# A nanobody against the oxoglutarate dehydrogenase inhibitor

The target is the oxoglutarate dehydrogenase inhibitor from *Tetrasphaera australiensis*.

Target sequence: MAPADRPWLEIDGDRYPLIGPTTVLGRDTGASIILDDANISRRHCEIRVTADGPHLVARIKDLGSTNGTWVNGGRADSLLLKTGDRITIGQTALIFHAGRR

Starting nanobody, numbered sequentially along the chain: EVQLVESGGGLVQPGGSLRLSCAASGVTSTFKLVGWFRQAPGKGREFVATHREVRGGTRTNYADSVKGRFTISRDNAGNSVYLQMNSLRAEDTAVYYCLFNRRSVIMPGGGYAYWGQGTQVTVSS

Every structure and binding outcome here comes from computation, and nothing has been measured.

## CDR3 along the target's Ile33–Leu35 strand

If the nanobody is given the mutation Ile106→Met, it is predicted to bind the target less strongly. Position 106 lies in CDR3, where it makes a main-chain hydrogen bond with target Ile34 and rests against the same residue. Methionine keeps both interactions, so the contacts alone do not explain the drop. A flexible, unbranched side chain may hold this strand-like pairing less well than a β-branched one. The starting design remains the current lead.

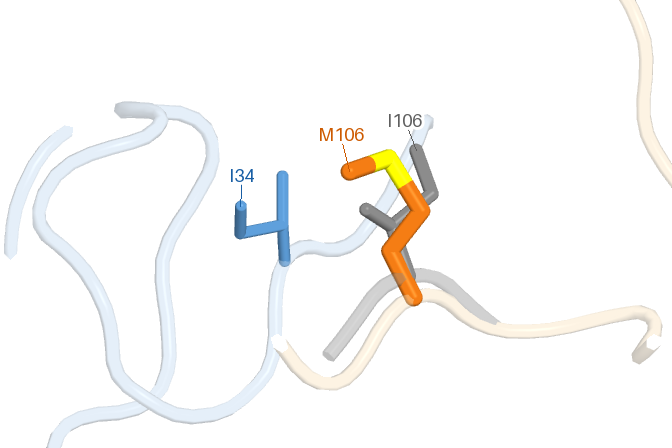
Ile106→Met beside target Ile34, with the old side chain in gray, the new one in orange and the target in blue. These views use one predicted model apiece and draw its polar contacts as dashes; some don't hold up in repeat predictions, and the text doesn't count them.

With Ile106→His, predicted affinity also decreases. Histidine preserves the backbone pairing and the packing with target Ile34, while framework Trp115 loses its contact with target Thr29. A polar ring is plausibly a poorer partner than isoleucine for an aliphatic side chain, and Ile106 stays.

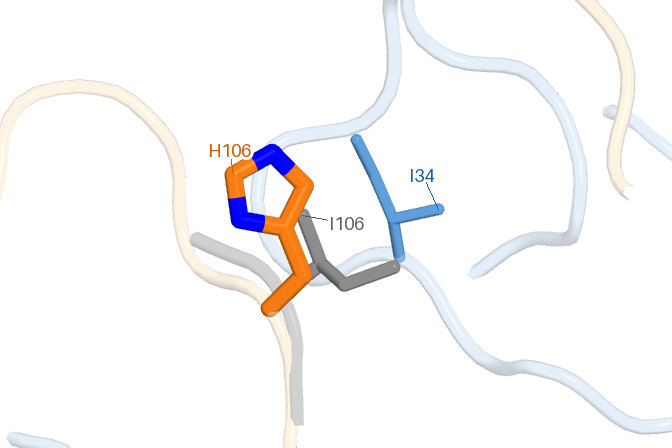
Ile106→His beside target Ile34.

The Pro108→Thr variant is computed to bind more strongly than the current lead. Proline at this CDR3 position simply leans on target Ile34. Threonine instead lies against target Ser32, pairs with it backbone to backbone, and hydrogen-bonds to the main chain of target Ala31. The gain probably reflects the backbone NH and side-chain hydroxyl that threonine brings and proline lacks. This variant becomes the current lead.

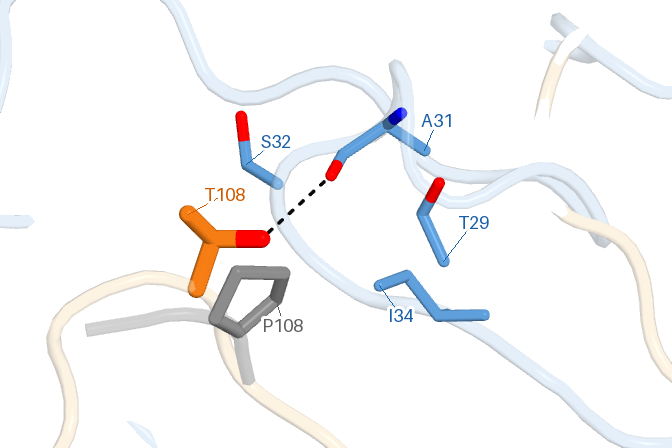
Pro108→Thr with target Thr29, Ala31, Ser32 and Ile34.

## The hydrophobic patch around target Tyr16

Under Met107→Leu, the modelled interface becomes weaker. In the current lead, CDR3 Met107 sits against target Tyr16 and Ile33, and leucine reaches both as well. With the partners unchanged, the cause is uncertain, though methionine's slender chain may fit against them more comfortably than a forked one. Met107 is retained.

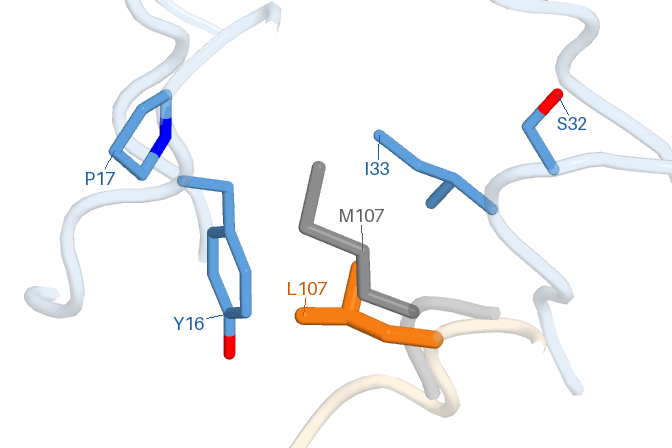
Met107→Leu with target Tyr16, Pro17, Ser32 and Ile33.

If the current lead takes Val105→Gly, it is expected to bind far less strongly. This CDR3 valine nestles among target Ile11, Tyr16 and Leu35, and glycine keeps only the backbone hydrogen bond to Tyr16. Neighbouring binder Ser104 picks up hydrogen bonds to target Asp14 and Tyr16, but these do not rescue the variant. The likely cost is lost hydrophobic burial, perhaps compounded by a floppier loop, and Val105 stays.

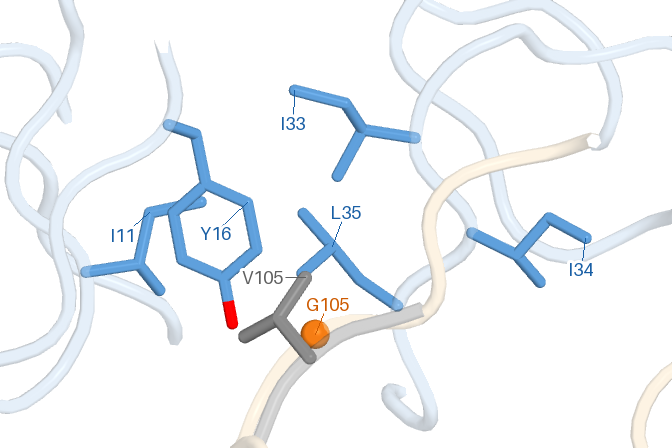
Val105→Gly with target Ile11, Tyr16, Ile33, Ile34 and Leu35.

## CDR1 and CDR2 around target Asp36

With Leu33→Gly, predicted affinity falls sharply. The binder's Leu33, in CDR1, only grazes target Asp36, yet without its side chain the complex cannot be modelled with confidence, so there are no new contacts to interpret. The leucine may matter mainly as a support for the nanobody's own binding loops. The mutation is dropped.

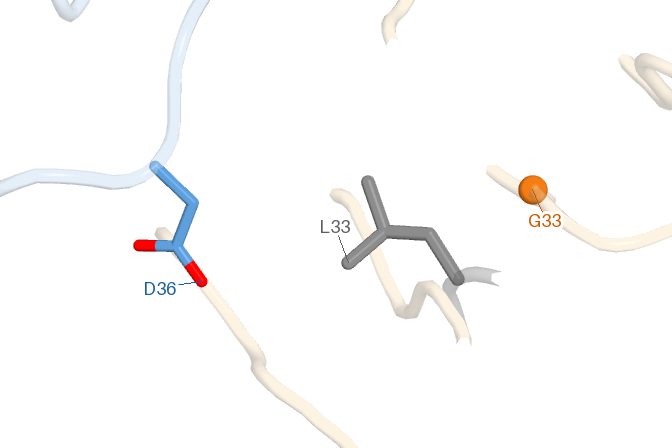
Binder Leu33→Gly near target Asp36.

The Leu33→His variant is likewise predicted to bind much less strongly than the current lead. Histidine engages target Asp36 more than leucine does, adding a hydrogen bond and closer packing. Elsewhere, however, binder Lys32 loses its salt bridge to target Asp14, and binder Val105 comes away from target Leu35. Both substitutions fit a structural role for leucine that a new polar contact cannot replace, and Leu33 is kept.

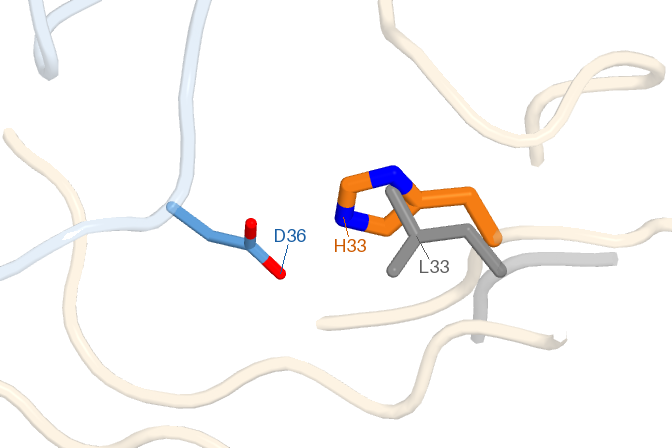
Binder Leu33→His near target Asp36.

Under Arg52→Leu, the computed interface becomes far weaker. Arg52, in CDR2, forms salt bridges with target Asp12 and Asp36, whereas leucine hardly reaches Asp36. The salt bridge from framework Glu46 to target Arg27 also disappears. This acidic spot seems to need arginine's length and positive charge, and the current lead is unchanged.

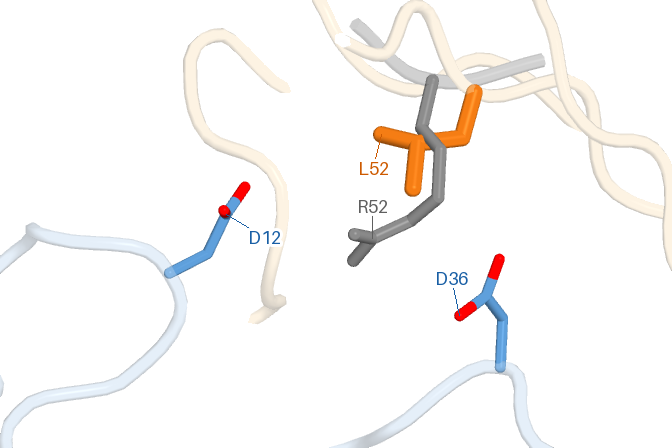
Arg52→Leu with target Asp12 and Asp36.

## CDR3 across the target's strands and adjoining loops

If Ser104→Val is introduced, the nanobody is predicted to bind about as strongly as before. This CDR3 serine only skims target Ile11, Asp12, Asp14 and Tyr16, and valine is similarly loose against the last three. Neither side chain appears engaged enough for the change in polarity to matter. The current lead keeps serine.

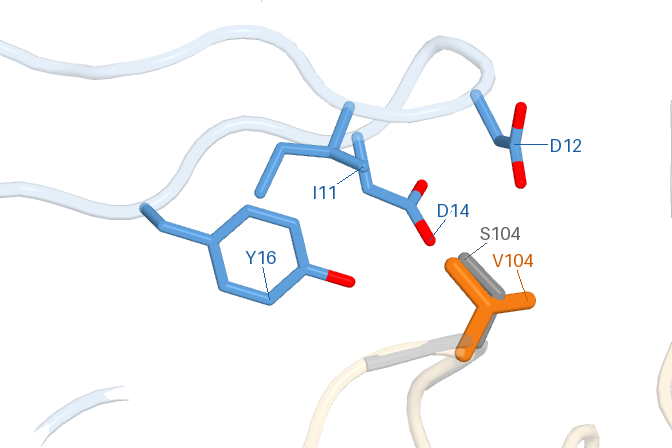
Ser104→Val with target Ile11, Asp12, Asp14 and Tyr16.

With Gly109→Tyr, affinity is expected to increase. Glycine at this CDR3 position has no stable contact with the target. Tyrosine lays its ring against target Ile19 and Ser32 and hydrogen-bonds to the backbone of target Pro17, while binder Thr108 gains packing with target Ile34. The new foothold apparently outweighs the loss of the salt bridge between binder Lys32 and target Asp14, along with some packing by framework Phe47. The current lead now carries both Thr108 and Tyr109.

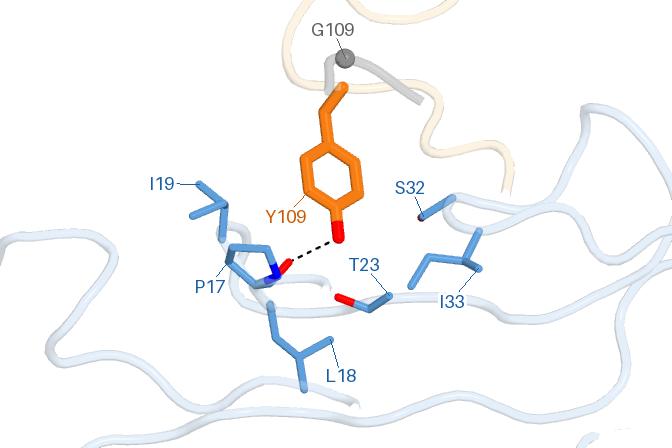
Gly109→Tyr with target Pro17, Leu18, Ile19, Thr23, Ser32 and Ile33.

The Tyr109→Phe variant is modelled as binding far less strongly than the current lead. Phenylalanine still touches target Ile19, but the hydrogen bond to Pro17 and the contact with Ser32 are gone. Since the two residues differ only by a hydroxyl, that group probably both anchors the side chain and positions the ring. Tyr109 stays.

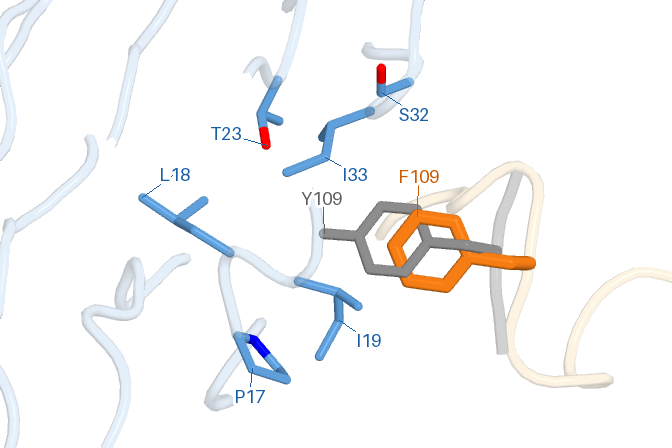
Tyr109→Phe among target residues including Pro17, Ile19 and Ser32.

Under Ile106→Val, the predicted interface becomes stronger. Valine keeps the backbone pairing and side-chain contact with target Ile34. Farther away, framework Phe47 gains a main-chain hydrogen bond with target Arg27, although binder Lys43 comes near the similarly charged target Arg42. Unlike methionine and histidine, valine retains β-branching, and its smaller size may let the whole nanobody settle better. Val106 joins Thr108 and Tyr109 in the current lead.

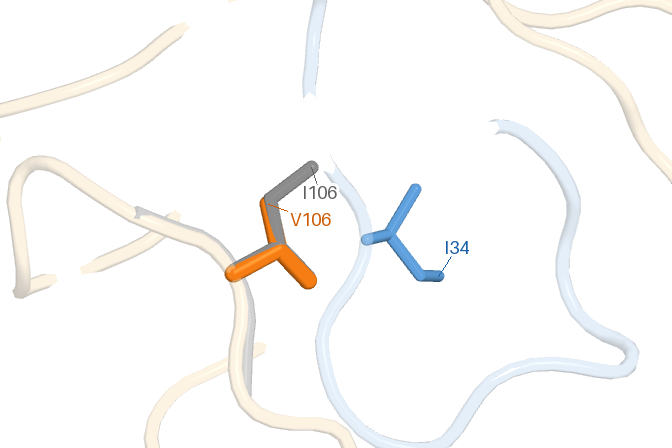
Ile106→Val beside target Ile34.

If this lead receives Arg103→Leu, it is expected to bind less strongly. Arg103, in CDR3, lies along target Tyr16 and hydrogen-bonds to the backbone of target Arg15. Leucine reproduces the packing but has no polar tip for the hydrogen bond, which is the likely cost. The salt bridge from binder Lys32 to target Asp14 returns without making up the difference, so Arg103 is retained.

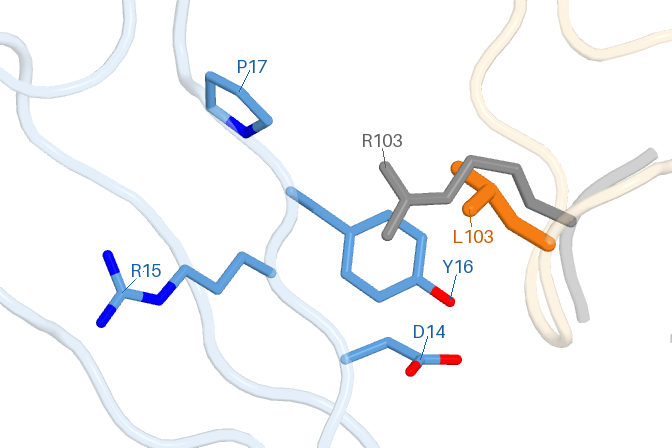
Arg103→Leu with target Asp14, Arg15, Tyr16 and Pro17.

With the reversion Tyr109→Gly, computed affinity decreases. The contacts this position makes with target Pro17, Ile19 and Ser32 vanish. Next door, binder Thr108 shifts its side-chain hydrogen bond from the backbone of target Ser32 to that of Ala31 and leaves target Ile34. Tyrosine thus seems to help alongside Val106 too, perhaps partly by steadying its neighbour, and it stays.

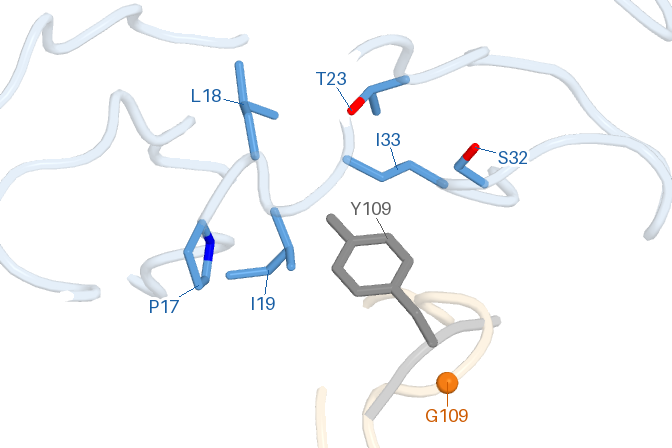
Tyr109→Gly among target residues including Pro17, Ile19 and Ser32.

The Val106→Pro variant is predicted to bind much less strongly than the current lead. The model still shows packing and a backbone hydrogen bond with target Ile34, so the contacts do not account for the size of the loss. Proline has no amide hydrogen and restricts the main chain, both of which could make it a poor fit along a strand. Val106 is kept.

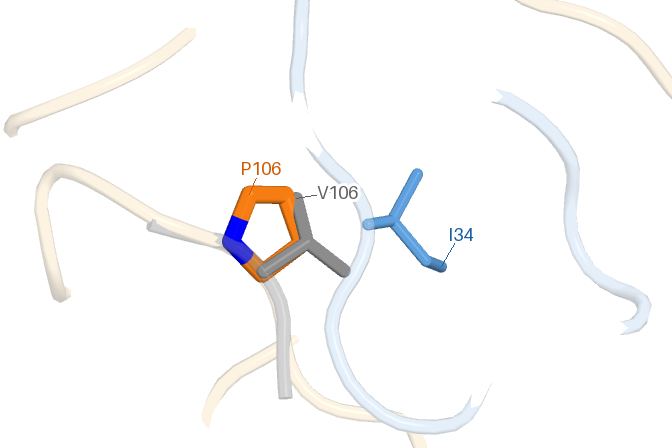
Val106→Pro beside target Ile34.

Under Tyr109→Leu, the modelled interface weakens. Leucine offers a hydrophobic contact to target Ile19, but it neither bonds to Pro17 nor lies against Ser32, and binder Thr108 again loses target Ile34. As with phenylalanine, covering Ile19 appears insufficient, and the current lead stands.

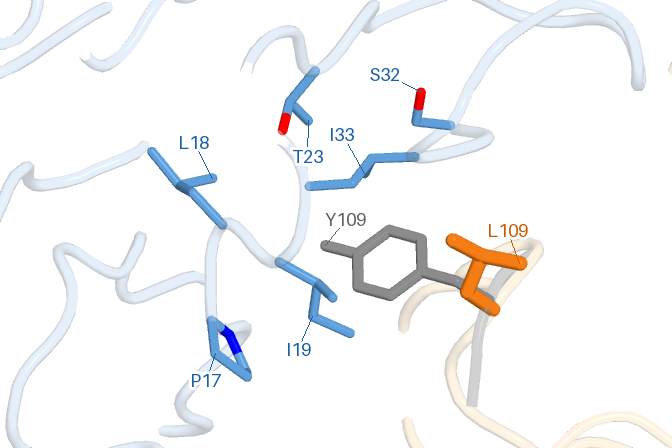
Tyr109→Leu among target residues including Pro17, Ile19 and Ser32.

If the mutation is instead Tyr109→Gln, the nanobody is again predicted to bind less strongly. Glutamine can form hydrogen bonds, but here it makes none to target Pro17 and only brushes Ile19. The site seems to need a polar group held at the end of a long, rigid ring, and tyrosine is retained.

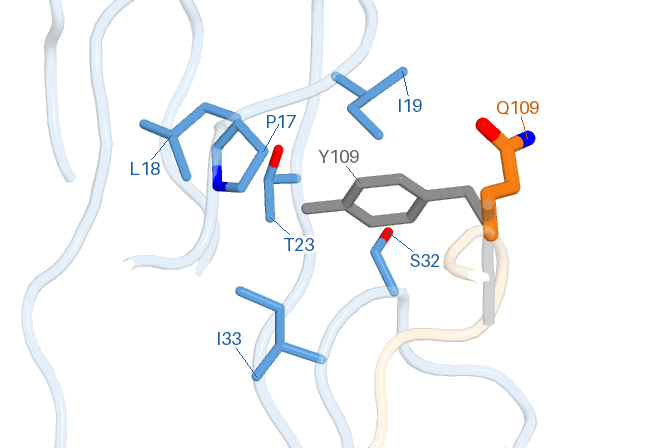
Tyr109→Gln among target residues including Pro17, Ile19 and Ser32.

## The interface as a whole

The best design overall is Ile106→Val + Pro108→Thr + Gly109→Tyr, with all three mutations in CDR3. It is predicted to bind far more strongly than the starting nanobody, and its interface is modelled with confidence.

Final sequence: EVQLVESGGGLVQPGGSLRLSCAASGVTSTFKLVGWFRQAPGKGREFVATHREVRGGTRTNYADSVKGRFTISRDNAGNSVYLQMNSLRAEDTAVYYCLFNRRSVVMTYGGYAYWGQGTQVTVSS

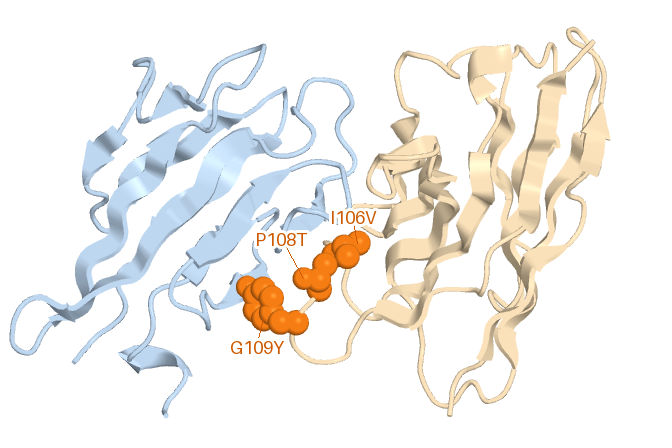
The final complex, with the target in pale blue, the binder in pale orange and the side chains of Val106, Thr108 and Tyr109 as orange spheres.

The predictions favor a CDR3 that pairs its backbone with target Ser32 and Ile34 while covering the hydrophobic surface around Tyr16. Among the residues tried, that means a small β-branched valine at binder position 106, a hydrogen-bonding threonine at 108, and valine at 105 and methionine at 107 for packing. On either side, Arg103 and Tyr109 each combine packing with a hydrogen bond to the target's main chain. Position 104 accepts serine or valine.

Outside CDR3, the models favor leucine at binder position 33 and a long, positive side chain at 52, facing target Asp12 and Asp36. Binder Thr50 and Asn61 also hydrogen-bond to Asp36, and framework Arg45, Glu46 and Phe47 engage the target loops bearing Arg27, Thr29 and Arg42, though no variant tests these positions.

The changes to avoid, by these predictions, are methionine, histidine or proline at 106, leucine at 107, glycine at 105, glycine or histidine at 33, and a purely hydrophobic replacement for Arg52 or Arg103. At 109, no substitute tried matches tyrosine's combination of ring and hydroxyl.